A proline in a surface loop sat at the centre of this site on the ImmA/IrrE family metallo-endopeptidase of Agathobaculum desmolans, surrounded by the side chains of a nanobody.

Target sequence: MQKISKKPLPSAIEQIRLDLKSGSADYASAVERLLAECSVPAVPGVTPVVAIAERLGFGVYSANFKNADAVCTMCDAFSPVKPFNQRRVIVVNANEQAIGKQLAIAHELGHFMLHCSDTHEFYERLPKELHSGRRSQQEDEANRFATELLMPKRAVRVALEDLQFSLMSVKACFLSKTFLVSEKMALKRLEEIENL

Starting nanobody: QVQLVESGGGLVQAGGSLRLSCAASGFTFEGKIMGWYRQAPGKEREFVAAIDLTSGISYYADSVKGRFTISRDNAKNTVYLQMNSLKPEDTAVYYCAVMDEDSTSDDDDDTYWGQGTQVTVSS

Predicted complex (target, then binder):
Amino acid sequence: MQKISKKPLPSAIEQIRLDLKSGSADYASAVERLLAECSVPAVPGVTPVVAIAERLGFGVYSANFKNADAVCTMCDAFSPVKPFNQRRVIVVNANEQAIGKQLAIAHELGHFMLHCSDTHEFYERLPKELHSGRRSQQEDEANRFATELLMPKRAVRVALEDLQFSLMSVKACFLSKTFLVSEKMALKRLEEIENL
Amino acid sequence: QVQLVESGGGLVQAGGSLRLSCAASGFTFEGKIMGWYRQAPGKEREFVAAIDLTSGISYYADSVKGRFTISRDNAKNTVYLQMNSLKPEDTAVYYCAVMDEDSTSDDDDDTYWGQGTQVTVSS
């Protein structure tokens, strides 16, 4: 029996997803292609994750979750989900701070680009706290994609042009504010880009 | 018989506030969601806000979060939409709806719609 197909993506976006899943594209190059498809300039600033999600066919919503053990949920379903009447849905906990919301949405977009397909439904519930120091491979992949999406390599290099001789802590603070990410995440990205 | 009676629409200047009401009757609340949708001319009807009548969880479109608040009066079977900081792009006909929490659009559609109330936000 033929299953109901998911909503089609633009062919350029689907090619990026195929290249990621096959390993023929690294995450940095895939993110650059995605940002270009979404008309996001390669300049320092806050990645417009909601606009990107909408370009990918997601509705993005907020909810006042009563049991606040979830940061975000995402689904990629065959049928529209009520009350939204959308099949691709991201729901963010209304109580999350702006930095947390940015990371949560970027993480779910990572799952969409890497782990969703047109042959099955996908559901994600992102918890507030880690239960252990270990993570599944899929969660690590989604987090890696999110890092590239929130702090694109070329945009970070531009942001740092006038800070070449500044302390690492000054650079990390600047990146955190510029890209709306945590200082820990900014420092880790800075270390990656500077090969430290 | 399910009945939904909307009120509270009107003309307001940008930055102003309105409160929409939807008085509902003819159904049991368990397992129901009530919500507000809007439709501007030439556009499709879009989700605005909803409240799950059992859990009390409220949901908002990104475009209205922080400005709109959905609530209910348990005693009156009425759902409210408080709309603050109104913008011209909020201009639309606003529809109240009630639906089953556990149904999908591929089931028999048990969504019941009000007649709509016009909200016009002038700049």

All structures and binding outcomes here were computed predictions, and none was measured. Numbering is sequential along each chain and follows no antibody scheme.

At the start, binder Ile33, Phe47, Ala50 and Met99 enclosed that proline, target Pro83, while binder Tyr37 hydrogen-bonded to its backbone. Binder Ser58, Tyr60 and Asp62 paired backbone to backbone with target Asn64, Ser62 and Val60, and CDR3 reached target Ser79, Pro80 and Lys82. Every substitution below was made in the binder, starting from the best design so far, called the parent.

## Trial 1

Ala50 to Gly, Ser58 to Gly and Thr104 to Trp came together. Ala50 had touched target Pro83, Ser58 had hydrogen-bonded to target Asn64, and Thr104 had no stable partner. The predicted grip loosened greatly, and the parent stayed. Trp104 reached target Val81, but Gly50 lost contact and Gly58 only grazed the target. Glycine's flexibility may have undone the backbone pairing at 58.

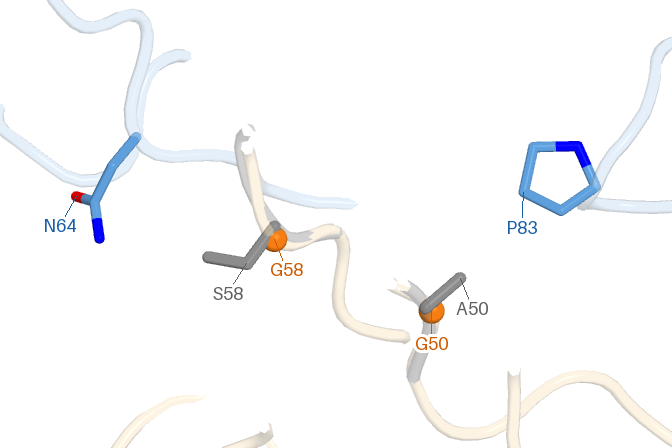
Ser58 to Gly and Ala50 to Gly, with old side chains gray, new ones orange, and target Asn64 and Pro83 blue. Each close-up shows one of several predicted models, with close polar atoms joined by dashes; some don't hold up in repeat predictions, and the text doesn't count them.

## Trial 2

This trial combined Ser58 to Asp, Tyr59 to Leu and Thr104 to Gly. Beside Ser58's bonds to target Asn64, Tyr59 had rested against target Ala63 and Phe84. The modelled association seemed to deteriorate sharply, and the variant was dropped. It could not be placed reliably, possibly because neighbouring interface residues had changed together.

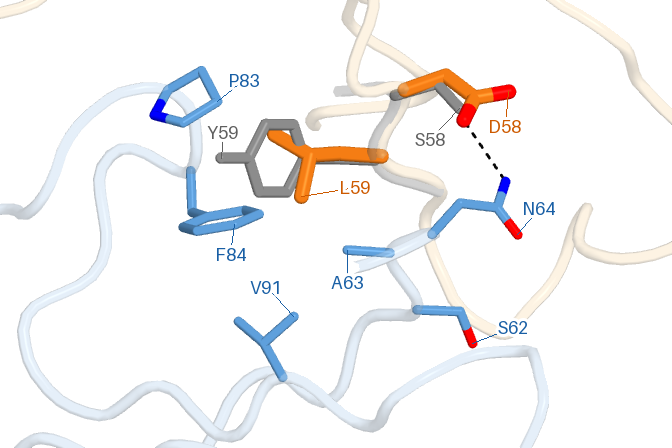
Tyr59 to Leu and Ser58 to Asp, near target Ala63, Asn64 and Phe84.

## Trial 3

The substitutions were Asp52 to Asn, Thr104 to Tyr and Thr111 to Val. Only Thr111 had engaged the target, hydrogen-bonding to its Lys82. The interface was predicted to bind worse, so the parent remained. Val111 still touched that lysine but had no hydroxyl to offer, a plausible cause since the other new residues stayed unengaged.

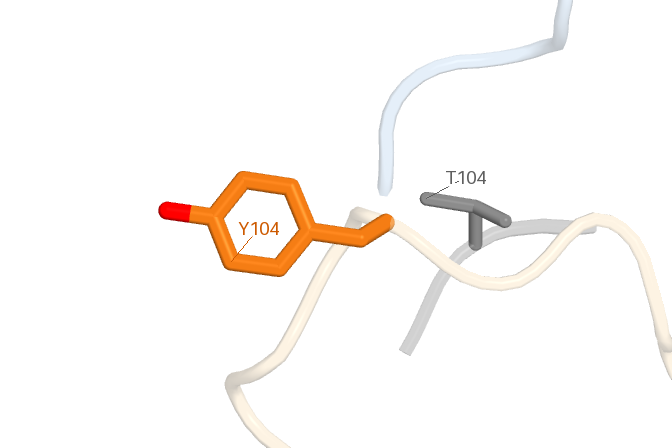
Thr104 to Tyr, with the old binder overlaid on the new pose.

## Trial 4

Ser105 to Ala altered a residue lying against target Pro80. The affinity prediction came back essentially flat, and the parent was kept. Ala105 made no lasting contact, suggesting that the serine had contributed little.

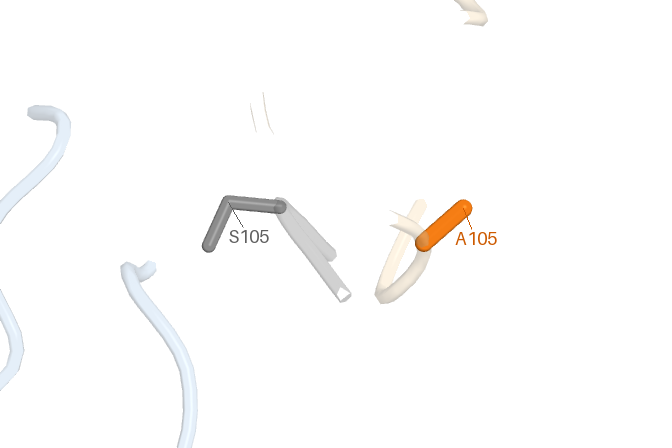
Ser105 to Ala, with the old binder overlaid on the new pose.

## Trial 5

Tyr59 to Ser accompanied Ser103 to Asp and Thr104 to Val. Tyr59 had contacted target Ala63 and Phe84, and Ser103 had hydrogen-bonded to target Lys82. Affinity was estimated to be far below that of the parent, which stayed. No dependable pose emerged, though losing the aromatic ring was a likely contributor.

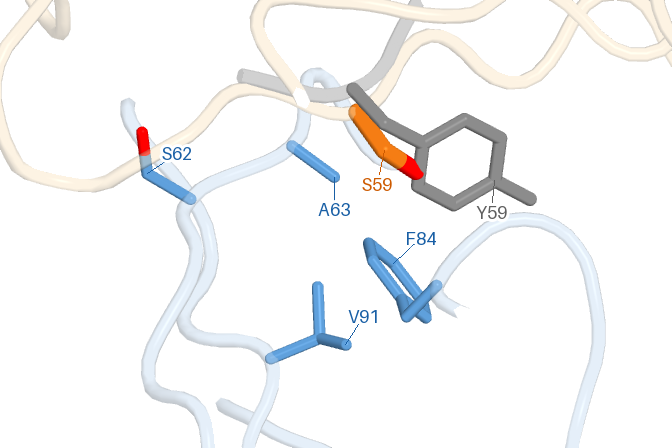
Tyr59 to Ser, near target Ser62, Ala63, Phe84 and Val91.

## Trial 6

The binder was altered by Ser55 to Asp, Ser105 to Ala and Asp106 to Phe. On the target, these residues had respectively grazed Lys66, touched Pro80 and hydrogen-bonded to Ser79. The predicted grip tightened, and this variant became the parent.

Phe106 lay along target Pro80 through Pro83 and Asn85, its backbone bonding to that of Pro80. Binder Asp100, Ser103 and Thr104 gained backbone hydrogen bonds with target Lys82, although binder Ile33 and Ile57 lost their packing. The ring probably helped seat CDR3 against the loop, since prolines offer good surfaces for aromatics, but it was not tested alone.

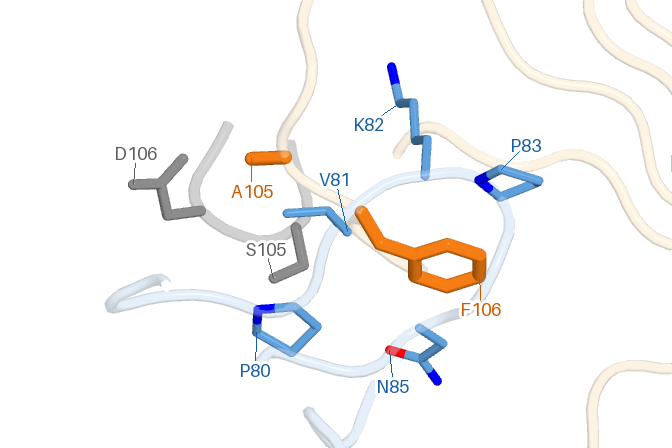
Asp106 to Phe and Ser105 to Ala, overlaid on the new pose beside target Pro80 through Pro83 and Asn85.

## Trial 7

Tyr59 to Leu, now alone, replaced the ring beside target Ala63 and Phe84. The computed association appeared much poorer, and the parent stood. Without a trustworthy pose the reason was uncertain, but hydrophobicity alone apparently could not replace tyrosine's broad, flat side chain.

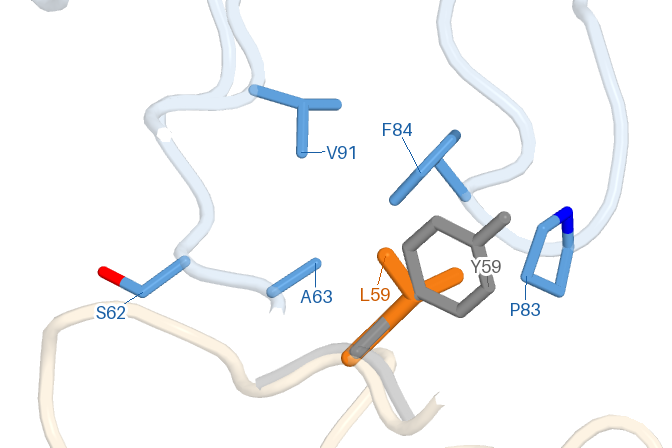
Tyr59 to Leu, near target Ala63, Pro83 and Phe84.

## Trial 8

Ala50 to Leu joined Asp55 to Tyr and Asp109 to Ser. Ala50 had met target Pro83, Asp55 had brushed target Lys66, and Asp109 had been free. The variant was predicted to bind far worse and was discarded. Its position was unresolved, though leucine may have crowded the space around the proline.

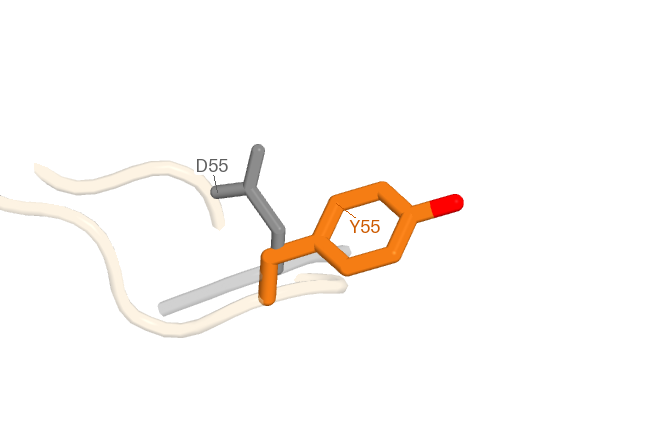
Asp55 to Tyr, with the variant overlaid on the parent's pose.

## Trial 9

Gly56 to Pro changed a residue skimming target Asn64 and Lys66. Predicted affinity registered little change, leaving the parent in place. Pro56 remained peripheral. Binder Tyr59 gained target Pro83 while binder Ser58 lost a hydrogen bond to target Asn64, perhaps both minor shifts.

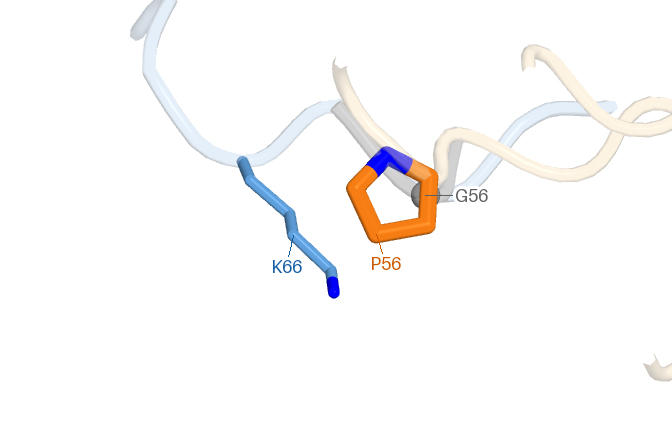
Gly56 to Pro, beside target Lys66.

## Trial 10

Asp108 to Ile replaced a residue with no consistent contact. Estimated affinity was close to that of the parent, which was retained. Ile108 reached target Met1, but chain ends are often mobile and may offer little support.

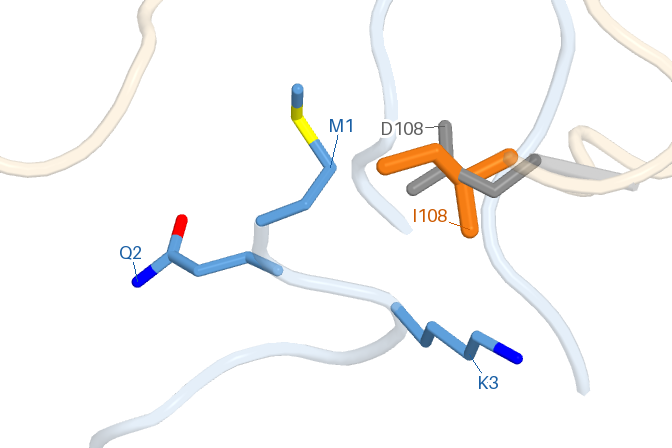
Asp108 to Ile, near target Met1, Gln2 and Lys3.

## Trial 11

Ile33 to Trp, Phe106 to Thr and Asp108 to Met were combined. Ile33 had grazed target Pro83, Phe106 had covered that loop, and Asp108 had been free. The modelled grip loosened, and the parent stayed. Trp33 met target Pro83 and Met108 target Asn85, but Thr106 left the loop for target Lys3, and binder Ser58 and Ser103 lost hydrogen bonds. The new packing probably could not repay these losses.

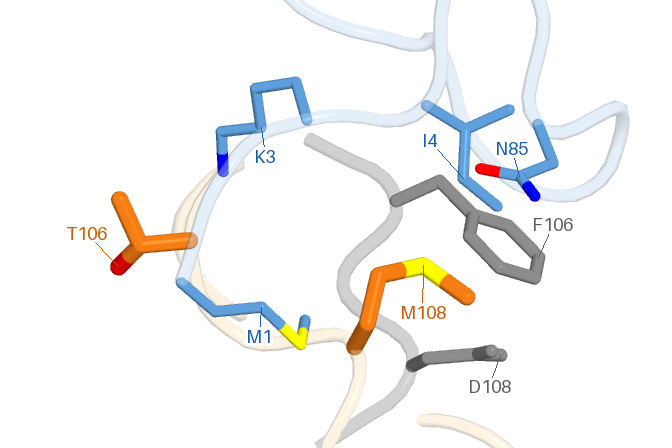
Phe106 to Thr and Asp108 to Met, overlaid on the new pose near target Met1, Lys3, Ile4 and Asn85.

## Trial 12

Asp108 to Tyr placed a ring at the same unengaged position. The predicted association seemed to hold, and the parent was unchanged. Tyr108 found no stable partner either, which likely explained the indifference.

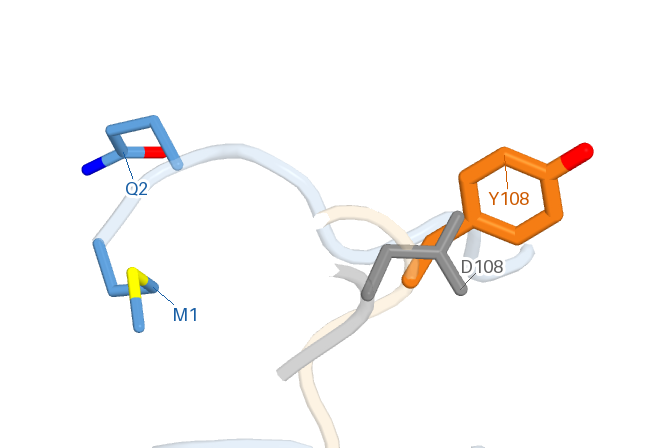
Asp108 to Tyr, near target Met1 and Gln2.

## Trial 13

Ser58 to Ile changed a residue bonded to target Asn64 through both backbone and side chain. The interface was predicted to bind better, making this the parent. Ile58 kept the backbone bonds, so the hydroxyl appeared dispensable. Binder Ile57, Tyr59 and Ala61 gained packing against target Lys66, Pro83 and Tyr61 respectively, and binder Lys65 no longer sat near the like charge of target Lys101. Beta-branched isoleucine favors an extended backbone and may have steadied the whole strand.

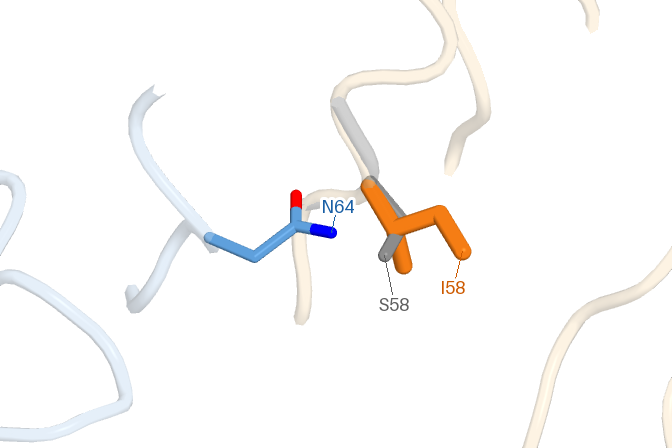
Ser58 to Ile, beside target Asn64.

## Trial 14

Phe106 to Tyr added a hydroxyl to the ring covering target Pro80 through Pro83 and Asn85. The prediction flagged a drop in affinity, so phenylalanine stayed. Tyr106 shifted to target Ser79, and CDR3's backbone bonds to target Lys82 disappeared. The hydroxyl was presumably hard to accommodate where the ring had sat.

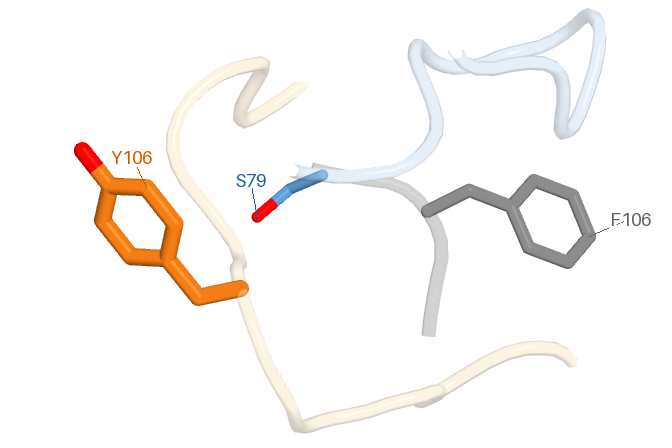
Phe106 to Tyr, overlaid on the new pose beside target Ser79.

## Trial 15

Gly56 to Ala, Tyr59 to Arg and Asp108 to Thr came next. Tyr59 had contacted target Ala63, Pro83 and Phe84, while the others had only brushed target Asn64 and Gln2. Estimated affinity fell far below the parent's, and nothing was carried forward. No credible pose was found, but the result matched the earlier losses of Tyr59.

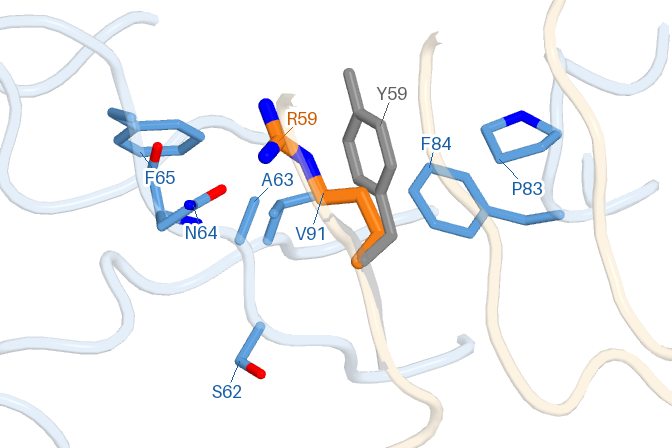
Tyr59 to Arg, overlaid on the parent's pose near target Ala63, Pro83 and Phe84.

## Trial 16

The binder received Ala50 to Gly, Asp52 to Asn and Phe106 to Trp. Ala50 had touched target Pro83, Asp52 had been unengaged, and Phe106 had lain along the target loop. The computed grip tightened, giving a new parent.

Trp106 kept the backbone bond to target Pro80 and all the packing except target Val81. Gly50 and Asn52 made no lasting contacts, but binder Ile33 regained target Pro83. At target Lys82, binder Asp110 formed a salt bridge while binder Ser103 lost a hydrogen bond. The larger ring and the room at 50 may have let the loop resettle, though no substitution could be credited individually.

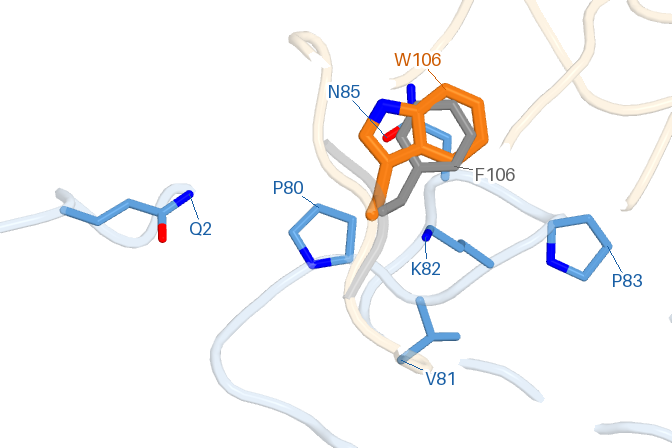
Phe106 to Trp, near target Pro80 through Pro83 and Asn85.

## Trial 17

Gly56 to Asp put a charge where glycine had grazed target Asn64 and Lys66. The modelled association seemed to hold, and the parent remained. Binder Glu44 picked up target Ser5, but Asp56 formed no salt bridge, probably being too peripheral.

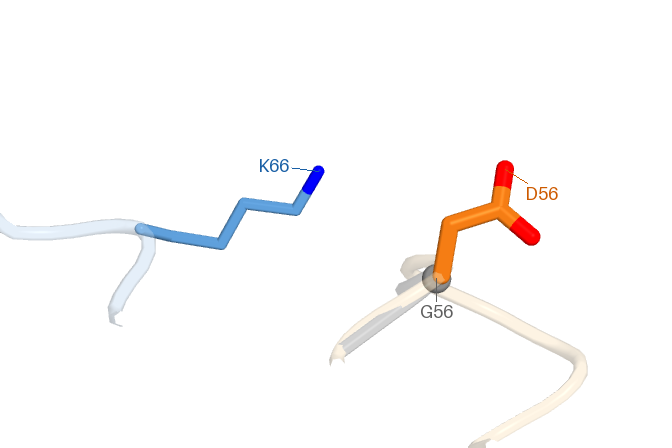
Gly56 to Asp, beside target Lys66.

## Trial 18

Asp55 to Ser restored the starting residue at a position brushing target Lys66. The interface was predicted to bind about equally well, so the parent was kept. Ser55 made a backbone hydrogen bond to that lysine, and the aspartate's charge appeared unnecessary.

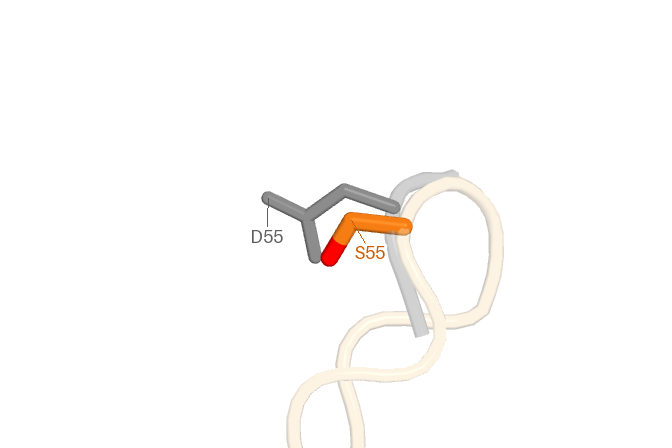
Asp55 to Ser, with no target residue near enough to draw.

## The final design and the target's preferences

The best design came from trial 16 and was predicted to bind far better than the start. It carried Ala50 to Gly, Asp52 to Asn, Ser55 to Asp, Ser58 to Ile, Ser105 to Ala and Asp106 to Trp.

Final nanobody: QVQLVESGGGLVQAGGSLRLSCAASGFTFEGKIMGWYRQAPGKEREFVAGINLTDGIIYYADSVKGRFTISRDNAKNTVYLQMNSLKPEDTAVYYCAVMDEDSTAWDDDDTYWGQGTQVTVSS

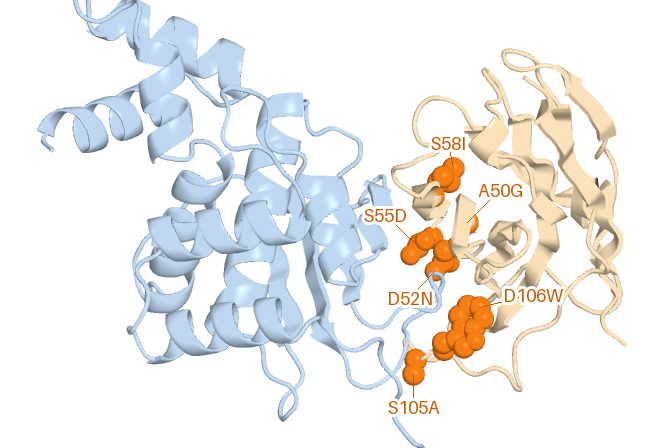
The final complex, with the target pale blue, the binder pale orange and side chains that differ from the start as orange spheres.

The predictions favored a binder strand paired with target Val60, Ser62 and Asn64, with strand-forming isoleucine at binder position 58 and tyrosine at 59. In the final model, binder Asp62 also formed a salt bridge with target Lys101. Every variant lacking Tyr59 fared far worse, although only leucine was tested alone.

They also favored enclosing target Pro83 with hydrophobic and aromatic side chains, and covering its loop with phenylalanine or tryptophan at binder position 106. Those rings accompanied CDR3 backbone bonds to target Lys82, which finally also had an acidic partner in binder Asp110.

The predictions disfavored tyrosine at binder position 106. Less certainly, because they came in combinations, they disfavored threonine there, glycine or aspartate at 58, leucine at 50 and valine at 111. Single substitutions at 55, 56, 105 and 108 scarcely moved predicted binding, which depended far more on the paired strand and the aromatic cover over the proline loop.